Scientist: The target is MazF, an endoribonuclease from Actinomycetes. What kind of site does our helical minibinder cover?

Target sequence: MKVEPKRGDLWTLAGGGGKLTTKPRPALIITSDVFSDFDFVTVLLITTDHTEGFTRIPIPASQQTGLTEPSMIQADTIVTVLRRNLQQRCGYVTPTVLAKVREVVTAYLGFGG

Starting binder: MSANSTRAERIAELLKMARVASEALLELYEVDGGDEDVLQAFSPVMFGVVTLEPDAVTLADLEQVYFQMRLARAKLSDELKAILDKYMKQLQ

Computed backbone of the complex, before any changes:
């Protein structure tokens, strides 16, 4: 049975593994579930680089997130990918983290006026 | 859209913009030979149309999506601009 990507989920991207040389990269789904029939999904990339900044939101390594190392959501690195490039669900973030993500990205791009 | 738009009108406009943007992006991506530069250029547009809450969308949010579409357009080749303009006419 096919798992449907949902907002707040962490999924690996084929872009990280599709060129044969890099490990799949985790990404946070931010696309509203209302648009589940769209060909594209918008995500935020996740990194193990702990450089601090306004747009860096920490997330833990845990069974819930499925991450093996403490990581940072890069709220300024907004990437749109084909839905078929979403490979495997790793886990999800809490509603509190998702709310923080929304706040930071909307401020970064000037939405929410 | 007028400053006195109804909530229903704003929701309908957001959903229309989302569909038009998604369809435009697919054609642009295919014509550009699957180049991720097009996807990168449109990421702020896609954020605006697919992550905003339809029930809470404001006129200012919709205006910001149009602004982001113009910024994305500026990054495209003349060929790709022409394709995008075809889709943007649907929003007129």
């Amino acid at each position: 049975m096919k798992v449907e990507p949902k907002r707040g989920d962490l999924w690996t991207l084929a872009g990280g593994g599709g060129k044969l040389t890099t490990k799949p990269r985790p990404a946070l789904i931010i696309t509203s579930d209302v648009f589940s029939d769209f060909d594209f999904v918008t995500v935020l990339l996740i990194t193990t680089d702990h450089t601090e900044g306004f747009t860096r939101i920490p997330i833990p390594a845990s069974q819930q997130t499925g991450l093996t190392e403490p990581s940072m959501i890069q709220a300024d690195t907004i990437v749109t990918v084909l839905r078929r490039n979403l490979q495997q669900r790793c886990g999800y973030v809490t509603p509190t983290v998702l709310a923080k993500v929304r706040e930071v990205v909307t401020a970064y791009l000037g939405f929410g006026g | 859209m007028s400053a006195n738009s109804t909530r229903a009108e704003r929701i309908a406009e957001l959903l229309k913009m989302a569909r038009v943007a998604s369809e435009a992006l697919l054609e642009l991506y295919e014509v550009d030979g699957g180049d991720e530069d097009v996807l990168q250029a449109f990421s702020p547009v896609m954020f605006g149309v697919v992550t905003l809450e339809p029930d809470a969308v404001t006129l200012a949010d919709l205006e910001q999506v149009y602004f982001q579409m113009r910024l994305a357009r500026a990054k495209l080749s003349d060929e790709l601009k022409a394709i995008l303009d075809k889709y943007m006419k649907q929003l007129q």

Colleague: A largely hydrophobic one, with target Phe35, Phe38 and Phe40 in one patch, Leu109 and Phe111 in another, and a strand around Thr80. All structures and binding effects here are computed, not measured.

Scientist: What happens with P44Y and E53Y together?

Colleague: That variant is strongly disfavored by the calculation, so the starting design remains the parent, the one new mutations are made on. Binder Pro44 rests against target Leu109, and binder Glu53 forms salt bridges with target Arg7 and Arg102. The tyrosines add bulk and remove a charge, but the variant cannot be placed reliably, so its contacts are unknown.

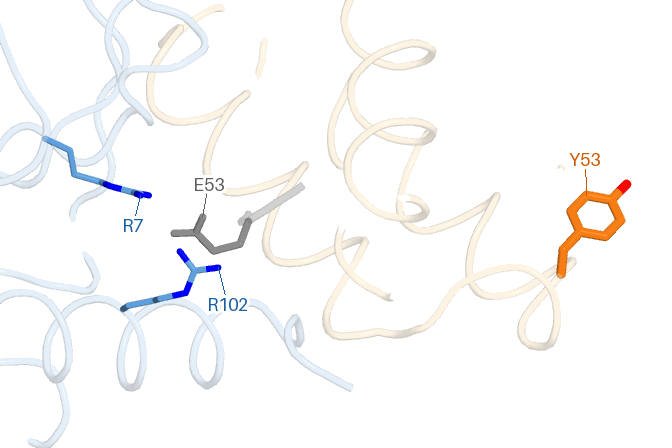
E53Y, overlaid on the parent's pose near target Arg7 and Arg102, with the old side chain gray, the new one orange and target residues blue. These views use one predicted model apiece and draw its polar contacts as dashes; the description keeps to bonds found in a majority of the models.

Scientist: And V50T?

Colleague: It outperforms the parent by a wide margin in silico and replaces it. Like valine, threonine at this helix 2 position touches target Thr31, Phe35 and Phe38 and shares a backbone hydrogen bond with Ser32. Binder Thr51 loses its backbone bond to target Arg7. A hydroxyl on a valine-sized side chain may suit this partly polar spot, though the contacts don't explain the gain.

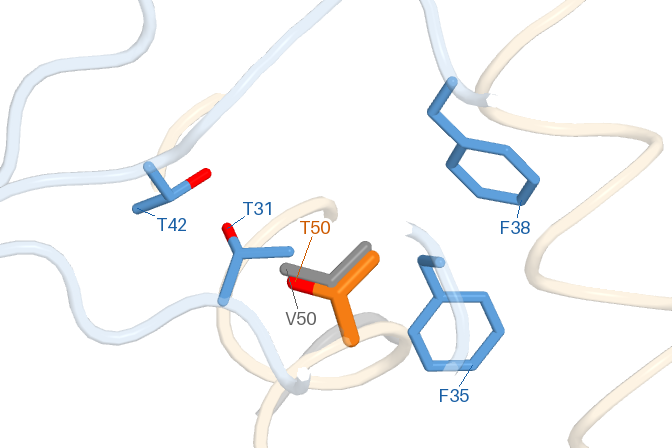
V50T among target Thr31, Phe35, Phe38 and Thr42.

Scientist: What about Y29W with P44L?

Colleague: The pair underperforms badly in silico and is dropped. Binder positions 29 and 44 still meet target Leu82 and Leu109, respectively, but contacts with target Thr80, Thr106 and Arg102 are lost elsewhere. Either larger side chain could be shifting the binder.

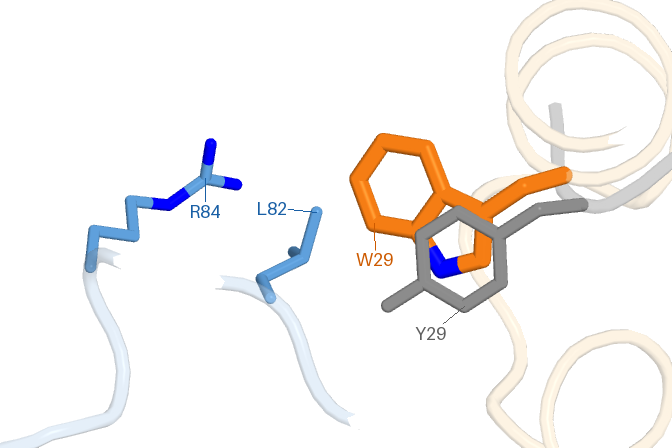
Y29W beside target Leu82 and Arg84.

Scientist: How does T50H fare?

Colleague: The calculation heavily disfavors it, so Thr50 stays. Histidine keeps the same target neighbors and the backbone bond to Ser32. I would infer that its ring fits poorly in a space suited to a compact, branched side chain.

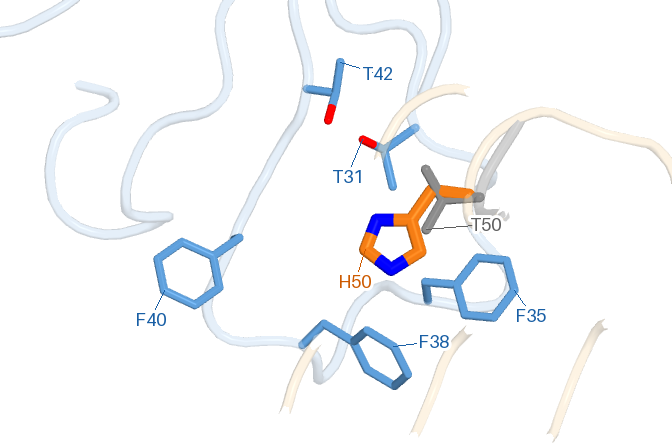
T50H with target Thr31, Phe35, Phe38, Phe40 and Thr42.

Scientist: And S43I, also in helix 2?

Colleague: It underperforms in silico and is not kept. Serine hydrogen-bonds to the backbone of target Ile78 and Thr80, and to the Thr80 side chain. Isoleucine still lies against Ile78 and Val79 but has no hydroxyl, probably leaving the strand's polar groups without a partner.

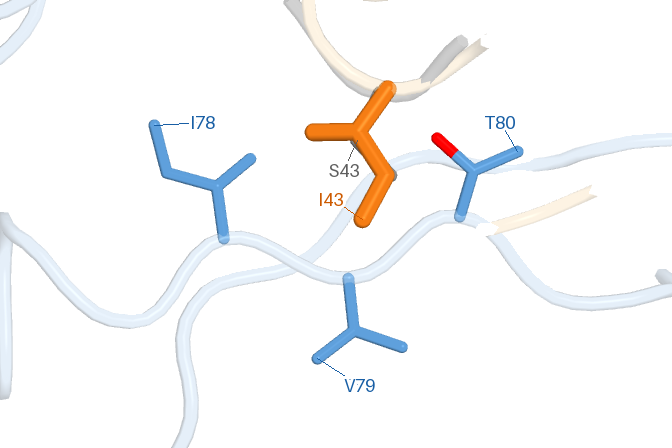
S43I against target Ile78, Val79 and Thr80.

Scientist: What do S22N and Q68H do together?

Colleague: They are favored by the calculation, and both carry forward. In helix 1, Asn22 keeps serine's contact with target Phe38 and adds hydrogen bonds to the backbone and side chain of target Asp39. In helix 3, His68 keeps glutamine's contact with target Phe111, and now touches Leu109 and bonds to its backbone. Either set of new bonds could account for the gain.

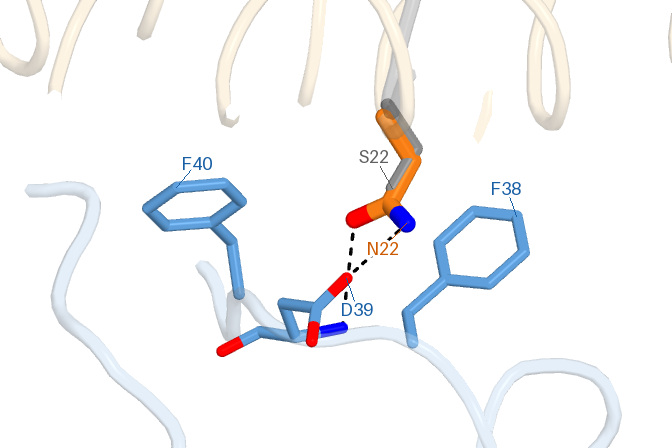
S22N near target Phe38, Asp39 and Phe40.

Scientist: What about Q40S?

Colleague: It ties with the parent in silico and is left out. Binder Gln40 touches target Val79 and bonds to the Thr80 backbone, whereas serine makes no lasting contact. Those interactions appear dispensable.

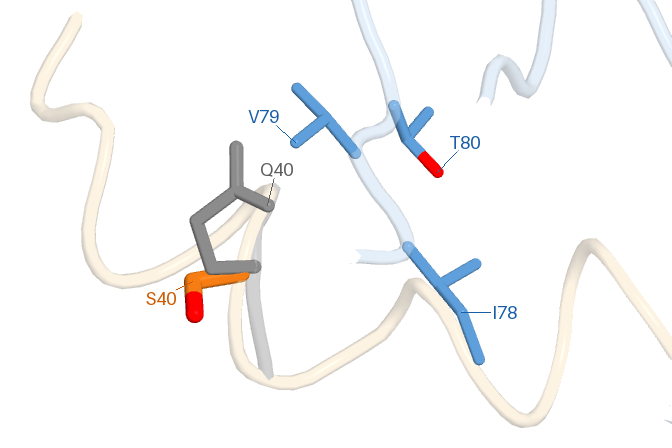
Q40S alongside target Ile78, Val79 and Thr80.

Scientist: And E36A with T51N?

Colleague: The calculation has no real preference, so the parent stands. Binder position 36 has no stable target partner either way. Asn51 retains threonine's contacts with target Ile30 and Arg102 and adds hydrogen bonds to both, while binder Leu26 and Glu53 lose some packing. Extra hydrogen bonds need not improve predicted binding.

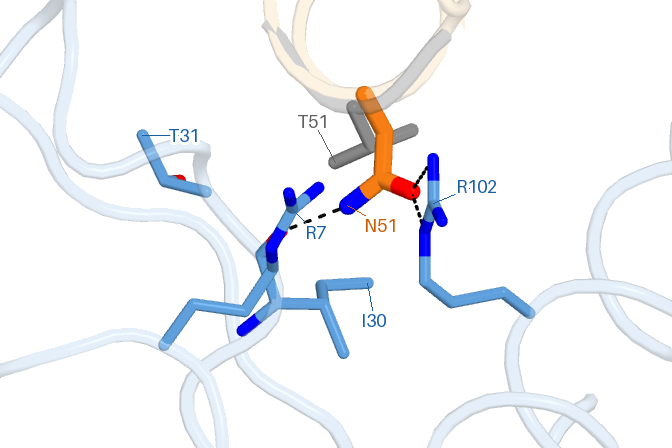
T51N amid target Arg7, Ile30, Thr31 and Arg102.

Scientist: How does V49M compare?

Colleague: It is disfavored by the calculation and set aside. Both residues only graze target Phe35, so the cost may be indirect. Binder Thr50 loses contact with target Thr31, and binder Leu26 with target Asp39, although a backbone bond to target Arg7 returns.

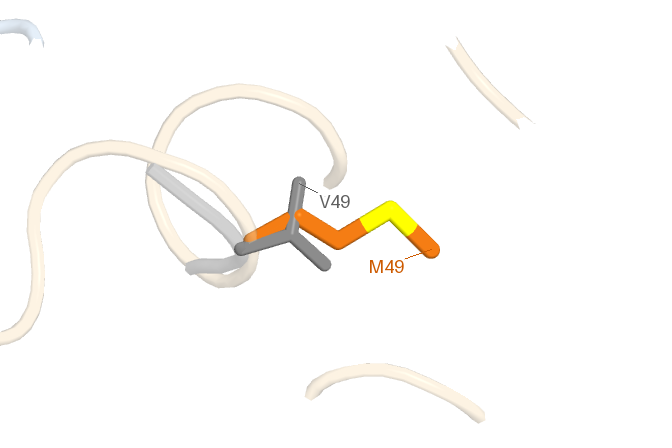
V49M, with no target residue near enough to draw.

Scientist: What of T50G plus E53D?

Colleague: This variant underperforms the parent in silico, and neither mutation is kept. Glycine preserves the backbone bond to target Ser32 but gives up the packing against Thr31, Phe35 and Phe38. In the binder's loop, the shorter Asp53 hardly reaches target Arg102, losing glutamate's salt bridge. Either loss could matter.

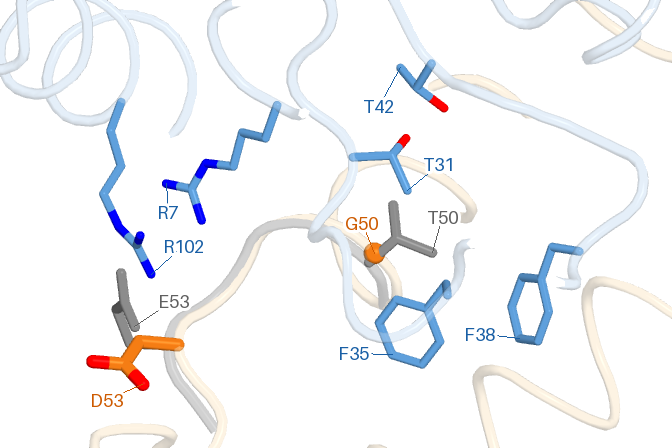
T50G and E53D with target Arg7, Thr31, Phe35, Phe38, Thr42 and Arg102.

Scientist: And R19K, in helix 1?

Colleague: It comes out about level in silico, and arginine stays. Binder Arg19 forms a salt bridge with target Asp37 and leans on Phe38, while lysine merely brushes Phe38. That bridge seems to add little, perhaps because water competes for the charges.

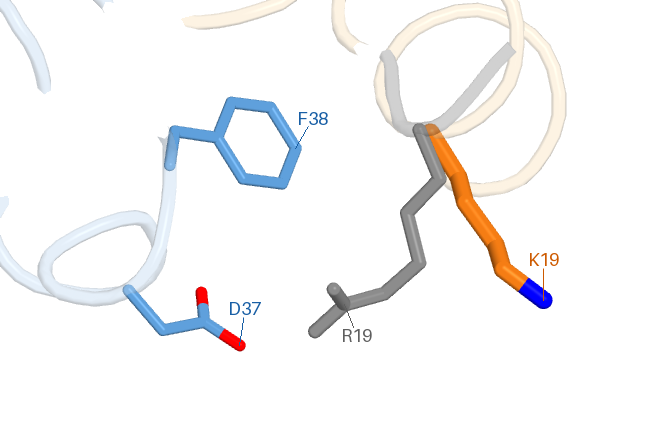
R19K beside target Asp37 and Phe38.

Scientist: What does T51A do?

Colleague: The calculation favors it, making this the new parent. Alanine, at the end of helix 2, gives up threonine's contact with target Ile30 but keeps the backbone bond to Arg102, and binder Ser43 gains contact with target Val79. Alanine's preference for helices, or easier seating of a small residue, might be the reason.

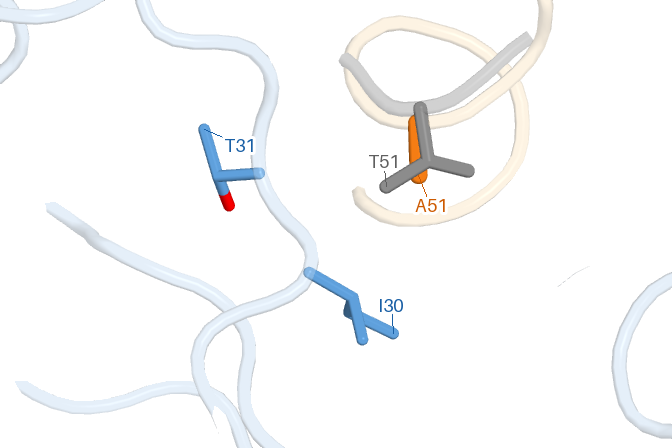
T51A next to target Ile30 and Thr31.

Scientist: How about Y29V?

Colleague: The calculation rates it much like the parent, which is retained. Binder Tyr29 contacts target Leu82, while valine meets target Phe40 instead, plausibly an even exchange of hydrophobic contacts.

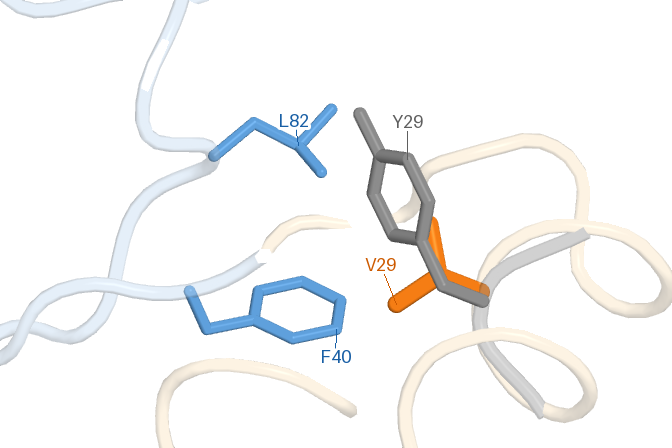
Y29V with target Phe40 and Leu82.

Scientist: And Y29Q with M46I?

Colleague: Together they underperform in silico and are discarded. Gln29 loses target Leu82 and scarcely reaches Phe40. In helix 2, Ile46 settles against target Thr80, where methionine only skimmed Thr42 and Thr80. Other contacts form with target Thr31 and Thr42, but binder Ser43 loses target Val79. Lost hydrophobic packing may outweigh the additions, though the two mutations cannot be separated.

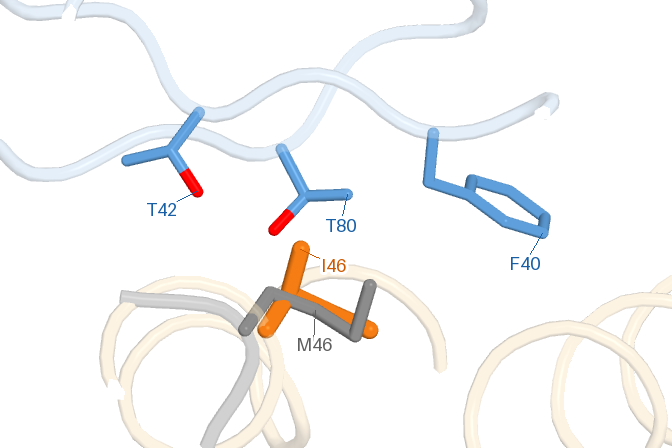
M46I near target Phe40, Thr42 and Thr80.

Scientist: What happens with L26V?

Colleague: It is neither favored nor disfavored by the calculation, so leucine remains. Both side chains reach target Asp39 and Phe40 from helix 1. Binder Tyr29 and Gln40 pick up contacts, with no net predicted benefit.

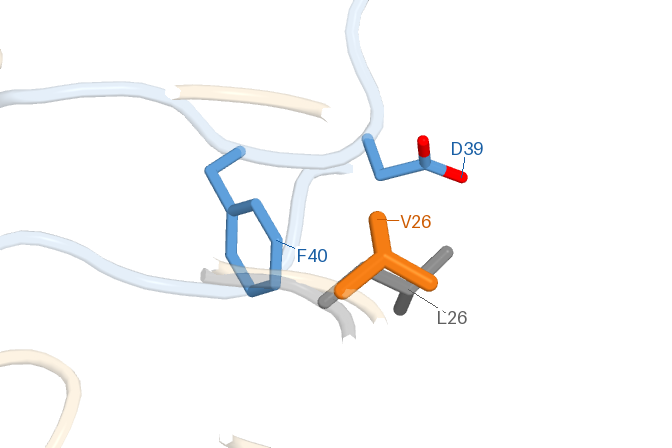
L26V against target Asp39 and Phe40.

Scientist: And A18L?

Colleague: In silico it underperforms by a large margin and is rejected. Leucine contacts target Phe35 and Phe38 from helix 1, as alanine does, but binder Thr50 loses its contact with Phe38. The added bulk probably crowds a patch that the two binder positions share.

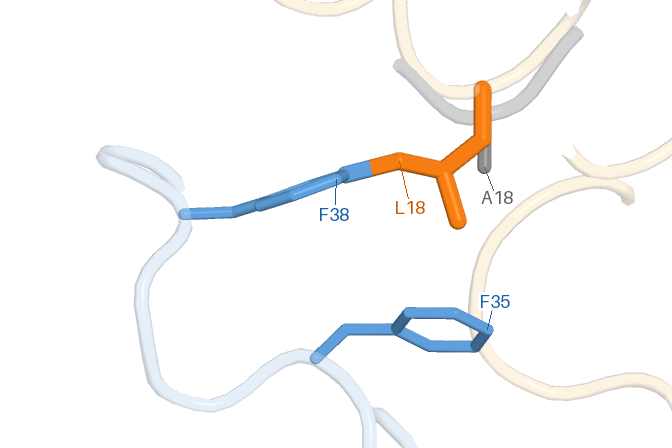
A18L facing target Phe35 and Phe38.

Scientist: Which design comes out best overall?

Colleague: The one carrying V50T, S22N, Q68H and T51A. It far outperforms the start in silico, and its interface is confidently predicted.

Its sequence: MSANSTRAERIAELLKMARVANEALLELYEVDGGDEDVLQAFSPVMFGVTALEPDAVTLADLEQVYFHMRLARAKLSDELKAILDKYMKQLQ

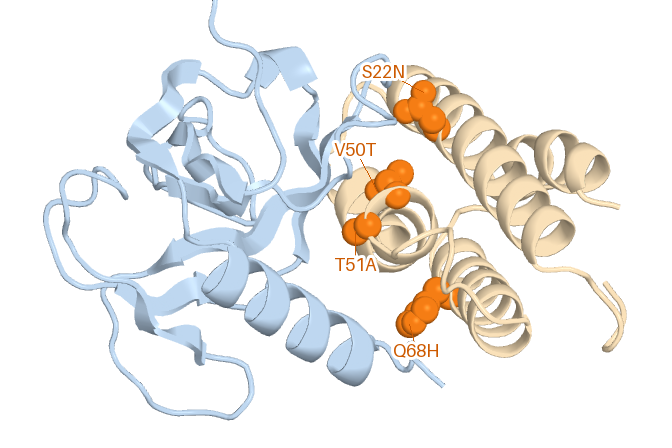
The final complex, with the target pale blue, the binder pale orange and side chains that differ from the start as orange spheres.

Scientist: So what does this target want from a binder?

Colleague: The predictions favor compact residues against target Phe35 and Phe38: alanine at binder position 18 and threonine at 50, with alanine next door at 51. They favor a small hydrogen-bonding residue, Ser43, against the target strand, and Asn22 and His68 as a pair, bonding to target Asp39 and Leu109.

In the modelled interface, binder leucines 25, 26 and 39 cover target Phe40, binder Phe47 sits in the patch around target Leu109 and Phe111, and binder Glu53 pairs with target Arg7 and Arg102, though no variant isolates what those contacts are worth. Binder positions 19, 26, 29 and 40 each tolerate a smaller residue.

The predictions argue against extra bulk at binder positions 18, 49 and 50, and against trading the Ser43 hydroxyl for a hydrophobic group. Enlarging Pro44 or replacing Glu53 also looks risky, but that evidence comes only from paired mutations.